# Nanobody design review: a cyanobacterial phasin domain

The target was a phasin domain-containing protein from Cyanophyceae.

Target sequence: MEENSMPHEVAKERTQLAMEHARLAERHGMQLVERGKTLQQSASSQAAGQFIERQGELVQQHAKNAFELAKTAFESSGEAANQAYEASVEEHSKATEEYTKAIREFAELAQDHIEQSQARIKEVK

Starting nanobody (both chains numbered sequentially): EVQLQESGGGLVQAGGSLRLSCAASGRTDGTVLMGWFRQAPGKEREFVAEIIVDFGYTYYADSVKGRFTISRDNAKNTVYLQMNSLKPEDTAVYYCAALSLGETIEYYWGQGTQVTVSS

All structures and changes in binding came from computation, not from experiment.

## The CDR loops and the helix around target A107

Step 1 made D29F+Y107R in the binder. D29 had no stable contact, while Y107 rested on target A110. Predicted binding was about the same, and the starting sequence remained the working design. F29 found no partner either, and R107 only grazed target A107, A110 and I114, suggesting that the tyrosine contributed little at this stage.

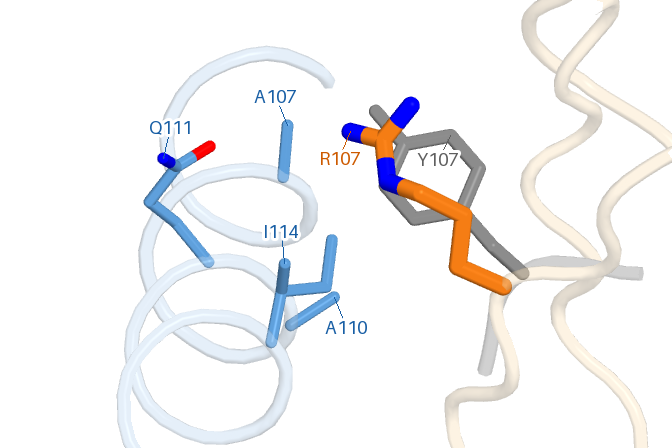
Y107R beside target A107, A110 and I114, with the old side chain gray, the new one orange and target residues blue. Dashes in these pictures mark polar contacts in a single prediction; the discussion ignores those that don't recur across predictions.

Step 2 tried I52V+L101F. I52 lay against target Y99 and I103; L101 touched target F106 and hydrogen-bonded through its backbone to target R35. The variant was predicted to bind far worse and was dropped. It could not be placed reliably, so contacts offered no explanation.

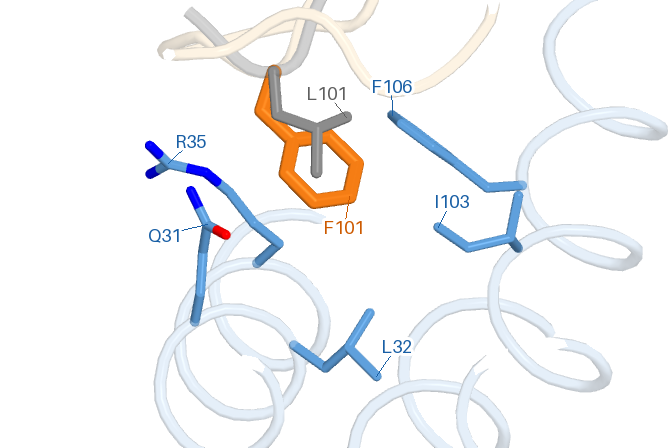
L101F among target L32, R35, I103 and F106.

In step 3, V32A+Y107W replaced side chains that met target I103 and A110, respectively. This pair was predicted to bind better and became the working design. A32 only brushed target I103, but W107 covered target A107, A110 and I114 and hydrogen-bonded to the A107 backbone. Binder D54 also switched its hydrogen bond from target H28 to Y99. The broad indole ring may have helped, although neither substitution was tested alone.

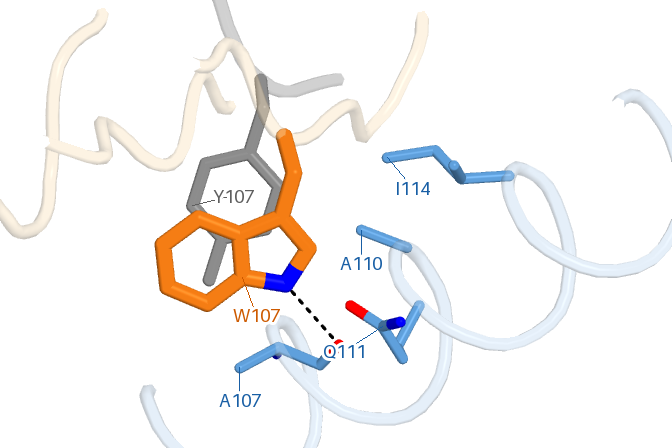
Y107W beside target A107, A110 and I114.

Step 4 combined Y57H+L99N+G102S. Y57 touched target T96, L99 sat on target F106 and A107, and the G102 backbone hydrogen-bonded to target R35. Predicted to bind far worse, the variant was set aside. No dependable complex emerged; a polar amide facing a hydrophobic patch was one possible cause.

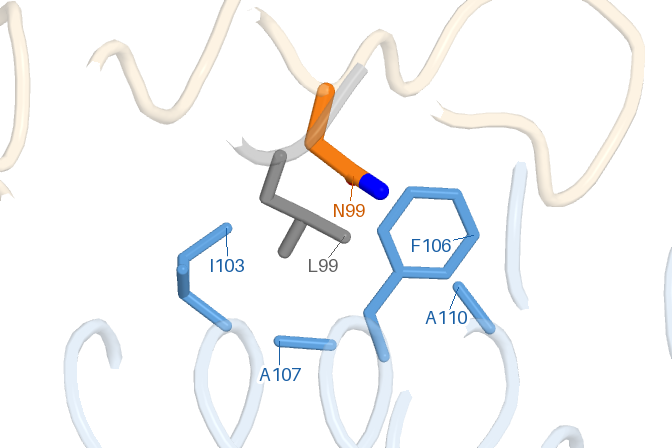
L99N near target I103, F106 and A107.

Step 5 introduced Y57P+T104P+W107K. Y57 contacted target T96, T104 grazed target R35, and W107 spanned target A107, A110 and I114. The result was predicted to bind better, and all three substitutions were carried forward. P57 still met target T96, while P104 had no lasting contact. K107 lay along target A107 and A110, with backbone-to-backbone hydrogen bonds to target Q111 and H113, and binder D54 bonded to target H28 again. Those bonds, or loop stiffening by the prolines, might have outweighed the loss of the indole.

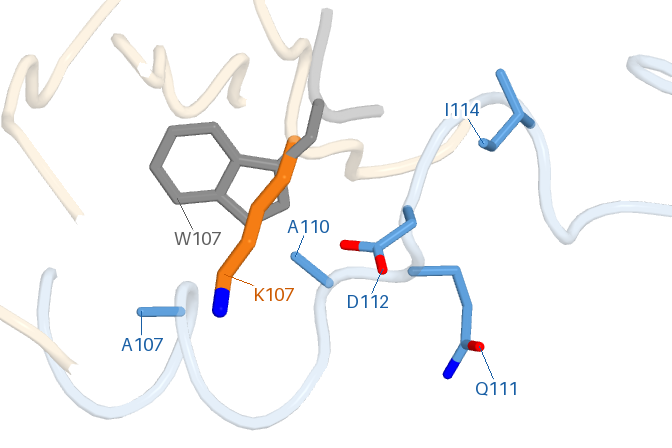
W107K beside target A107, A110, Q111 and I114.

## Hydrophobic contacts around target Y99, I103 and F106

Step 6 made L33I+Y108N, where L33 touched target I103 and Y108 leaned on target H113. It was predicted to bind worse and was not kept. I33 preserved its contact, but N108 had none, and binder G102 lost its bond to target R35. Removing the ring from the target histidine seemed the likelier cost.

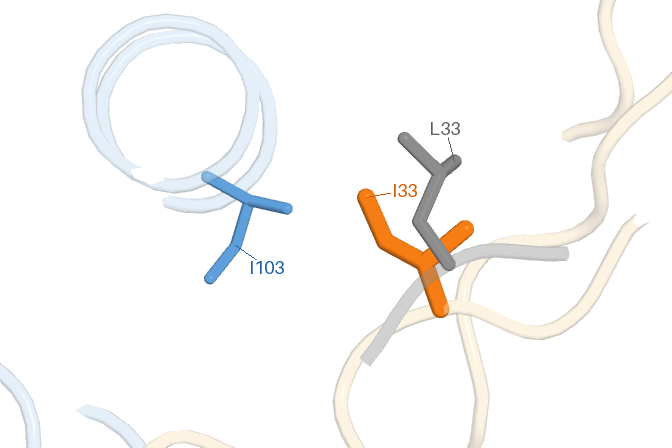
L33I next to target I103.

F55L+P57A+I105L followed in step 7. F55 nestled among target A25, H28, T96 and Y99, and P57 met target T96. I105 covered target F106, L109 and A110, with a backbone bond to target Q111. The models had this variant binding worse, so the working design stood. L55 no longer reached target H28, A57 made only glancing contact, and L105 kept its packing without the bond. Binder D54 also lost its hydrogen bond. A new salt bridge from binder K107 to target D112 apparently could not offset the looser fit.

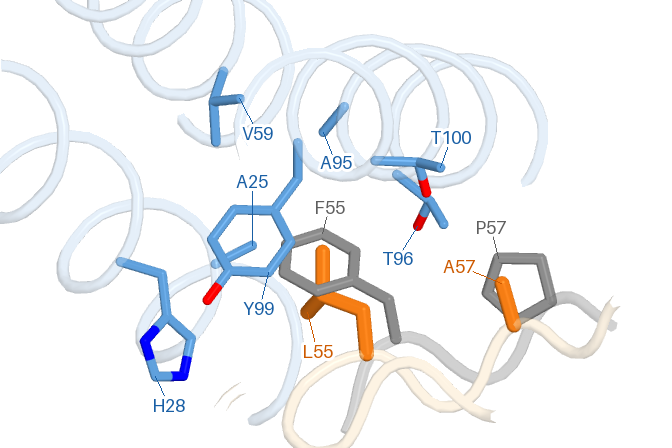
F55L+P57A with target A25, H28, T96, Y99 and T100.

Step 8 tested L33Y+L99V+Y108K. L33 rested on target I103, L99 on target F106 and A107, and Y108 on target H113. This combination was predicted to bind far worse and was discarded. Y33 additionally reached target A107 and V99 kept both partners, but K108 lost contact, the binder shifted, and its D54 bond to target H28 broke. The bulkier Y33 may have displaced a binder that had also lost support at position 108.

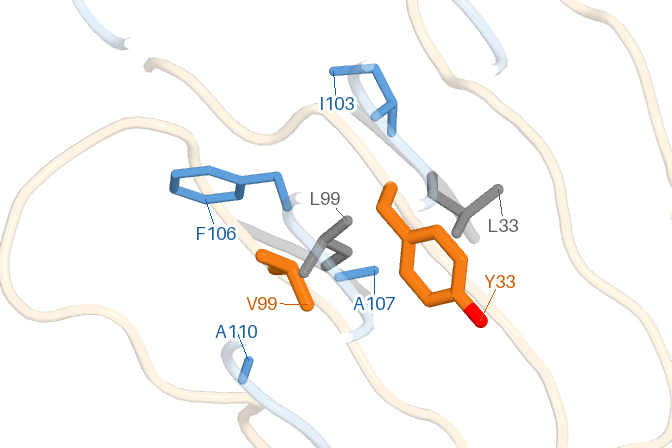
L33Y+L99V near target I103, F106 and A107.

## CDR3 between target R35 and H113

In step 9, G102R+E106Y altered the glycine bonded to target R35 and a glutamate that touched and hydrogen-bonded to target H113. Binding was predicted to be far worse, and neither substitution was retained. Without a trustworthy pose, the cause stayed uncertain, though arginine might have been repelled by target R35.

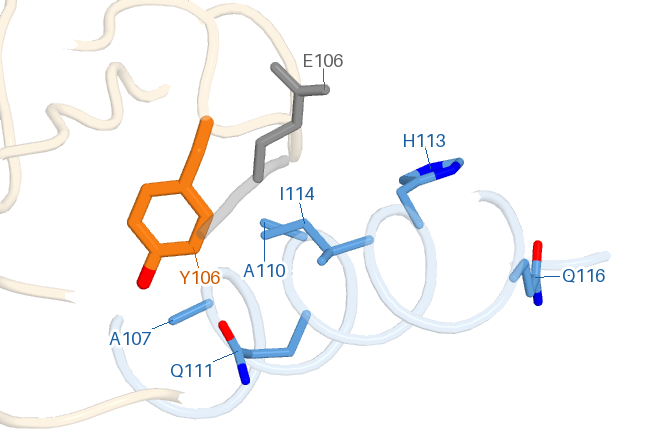
E106Y near target A110, H113, I114 and Q116.

Step 10 applied L33Y+F55T+I105V. L33 contacted target I103, F55 filled the site between target H28 and Y99, and I105 lay over target F106, L109 and A110. The variant was predicted to bind far worse and was rejected. Its placement was unresolved, but shrinking two well-packed hydrophobic side chains plausibly contributed.

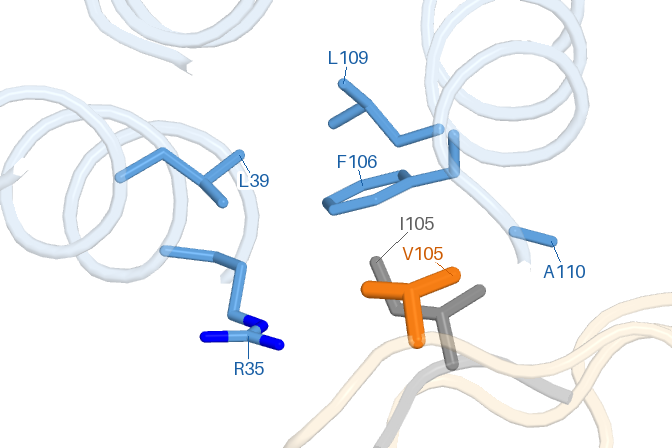
I105V among target L39, F106, L109 and A110.

Step 11 made P57Y+G102Y+E106K, at residues that engaged target T96, R35 and H113, respectively. With far worse predicted binding, it left the working design unchanged. Y57 still touched target T96, but Y102 found no steady partner, and K106 gave up target H113 and merely skimmed A110. Binder D54 moved its bond from target H28 to Y99. Since earlier working designs had accommodated Y57, the CDR3 substitutions probably explained much of the decline.

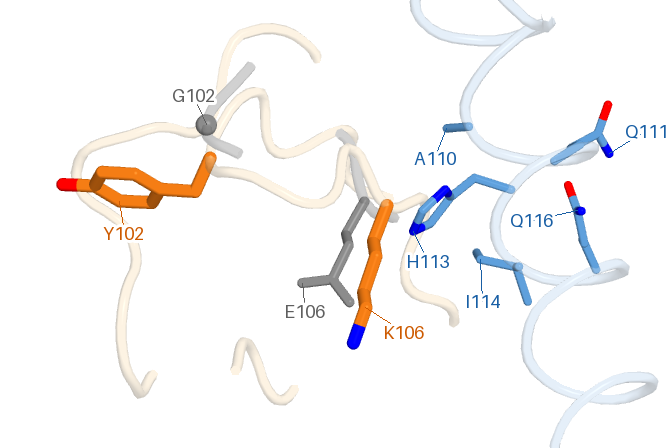
G102Y+E106K with target A110, H113 and Q116.

Step 12 brought in L99W+G102W+Y108D. L99 had sat against target F106 and A107, G102 had bonded to target R35, and Y108 had met target H113. This set was predicted to bind far worse and was abandoned. W102 reached target Q31, but W99 only brushed target A107, and D108 held no contact. The tryptophans may have been too large for this part of the loop to settle against target F106.

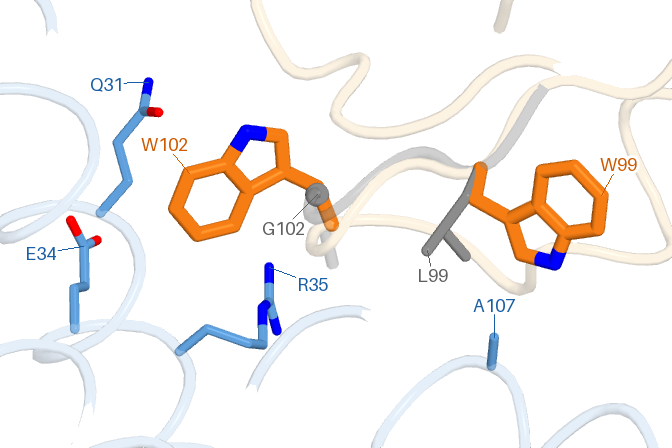
L99W+G102W near target Q31, E34, R35 and A107, with the old binder laid onto the new pose.

Step 13 tried S100D+E103P+K107Y. S100 had no stable partner, E103 formed a salt bridge with target R35, and K107 touched target A107 and A110 while making its two backbone bonds. The variant was predicted to bind better and became the working design. D100 remained unengaged and P103 only grazed target R35, which also lost its bond from binder G102. However, Y107 covered target A110 and I114, and binder W109 gained contact with target I114. Added hydrophobic packing and a stiffer loop may have more than repaid the polar losses, though no single substitution could be credited.

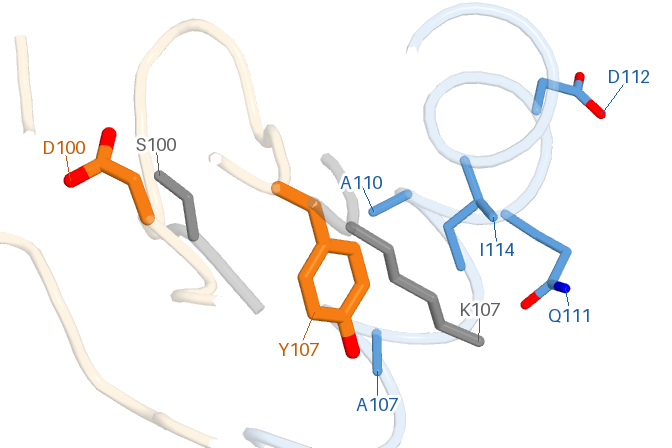
S100D+K107Y with target A107, A110, D112 and I114.

## CDR2 acids at target H28 and R104

Step 14 made D54E+F55V+L99N. D54 touched target L24 and hydrogen-bonded to target H28; F55 contacted target A25, H28, A95, T96 and Y99; L99 met target F106 and A107. The prediction was for far worse binding, and the variant was dropped. No reliable arrangement was found, but losing two hydrophobic anchors was a reasonable suspect.

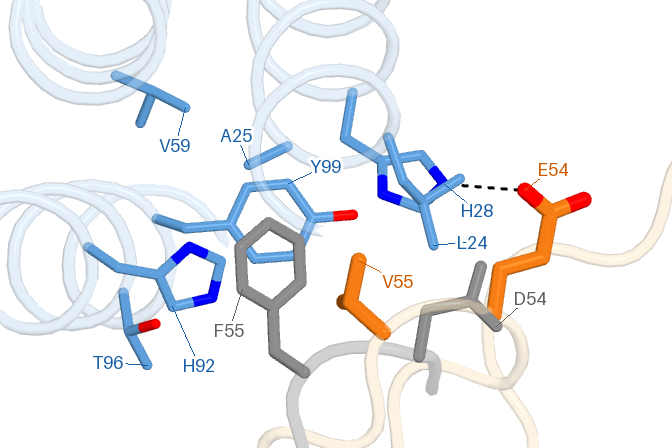
D54E+F55V among target L24, A25, H28, T96 and Y99.

Step 15 combined E50W+I105M+Y107I. E50 formed a salt bridge with target R104, I105 lay against target L39, F106, L109 and A110, and Y107 covered target A110 and I114. It was predicted to bind far worse and was not adopted. The complex was too uncertain to interpret, although tryptophan could not have preserved the salt bridge.

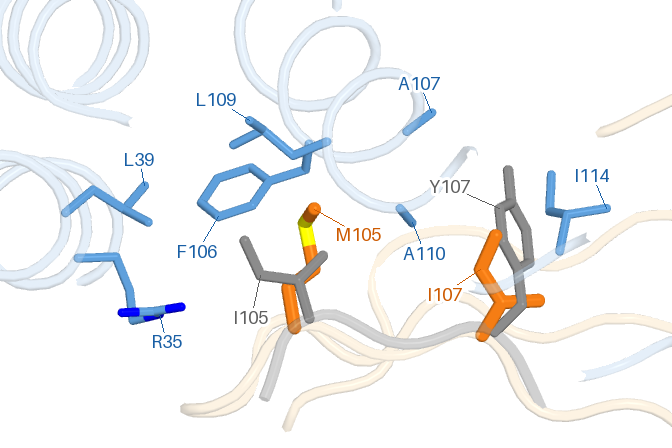
I105M+Y107I near target L39, F106, A110 and I114, with the variant laid onto the earlier design's pose.

## The whole interface

The best design came from step 13 and was predicted to bind far better than the start, with a confidently modelled interface. It carried V32A+Y57P+S100D+E103P+T104P, position 107 having returned to tyrosine.

Best sequence: EVQLQESGGGLVQAGGSLRLSCAASGRTDGTALMGWFRQAPGKEREFVAEIIVDFGPTYYADSVKGRFTISRDNAKNTVYLQMNSLKPEDTAVYYCAALDLGPPIEYYWGQGTQVTVSS

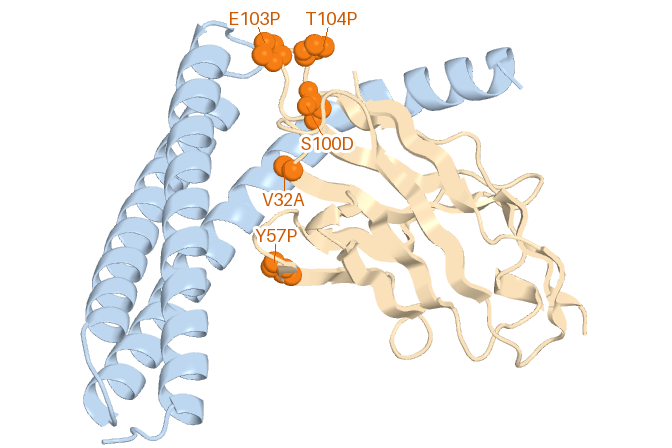
The final complex, with the target pale blue, the binder pale orange and side chains that differ from the start as orange spheres.

The predictions favored hydrophobic coverage along the target helices. Binder F55 supplied an aromatic ring between target H28 and Y99. Aliphatic L33 and I52 met target I103, while L99, L101 and I105 surrounded target F106. Binder Y107 and W109 covered target I114, and framework R45 and Y95 reached target Q118 and I121. Two binder acids added polar anchors, D54 at target H28 and E50 at target R104.

Binder position 107 accepted varied side chains, and prolines at 57, 103 and 104 accompanied predicted gains. Glycine was favored at 102, perhaps for its size or backbone freedom, since its hydrogen bond was dispensable. Because substitutions always came in groups, the cautions remained inferences: the predictions went against shrinking F55, enlarging L33, and replacing L99, G102 or I105. They also disfavored replacing E106 or Y108, although neither was among the best design's steady contacts.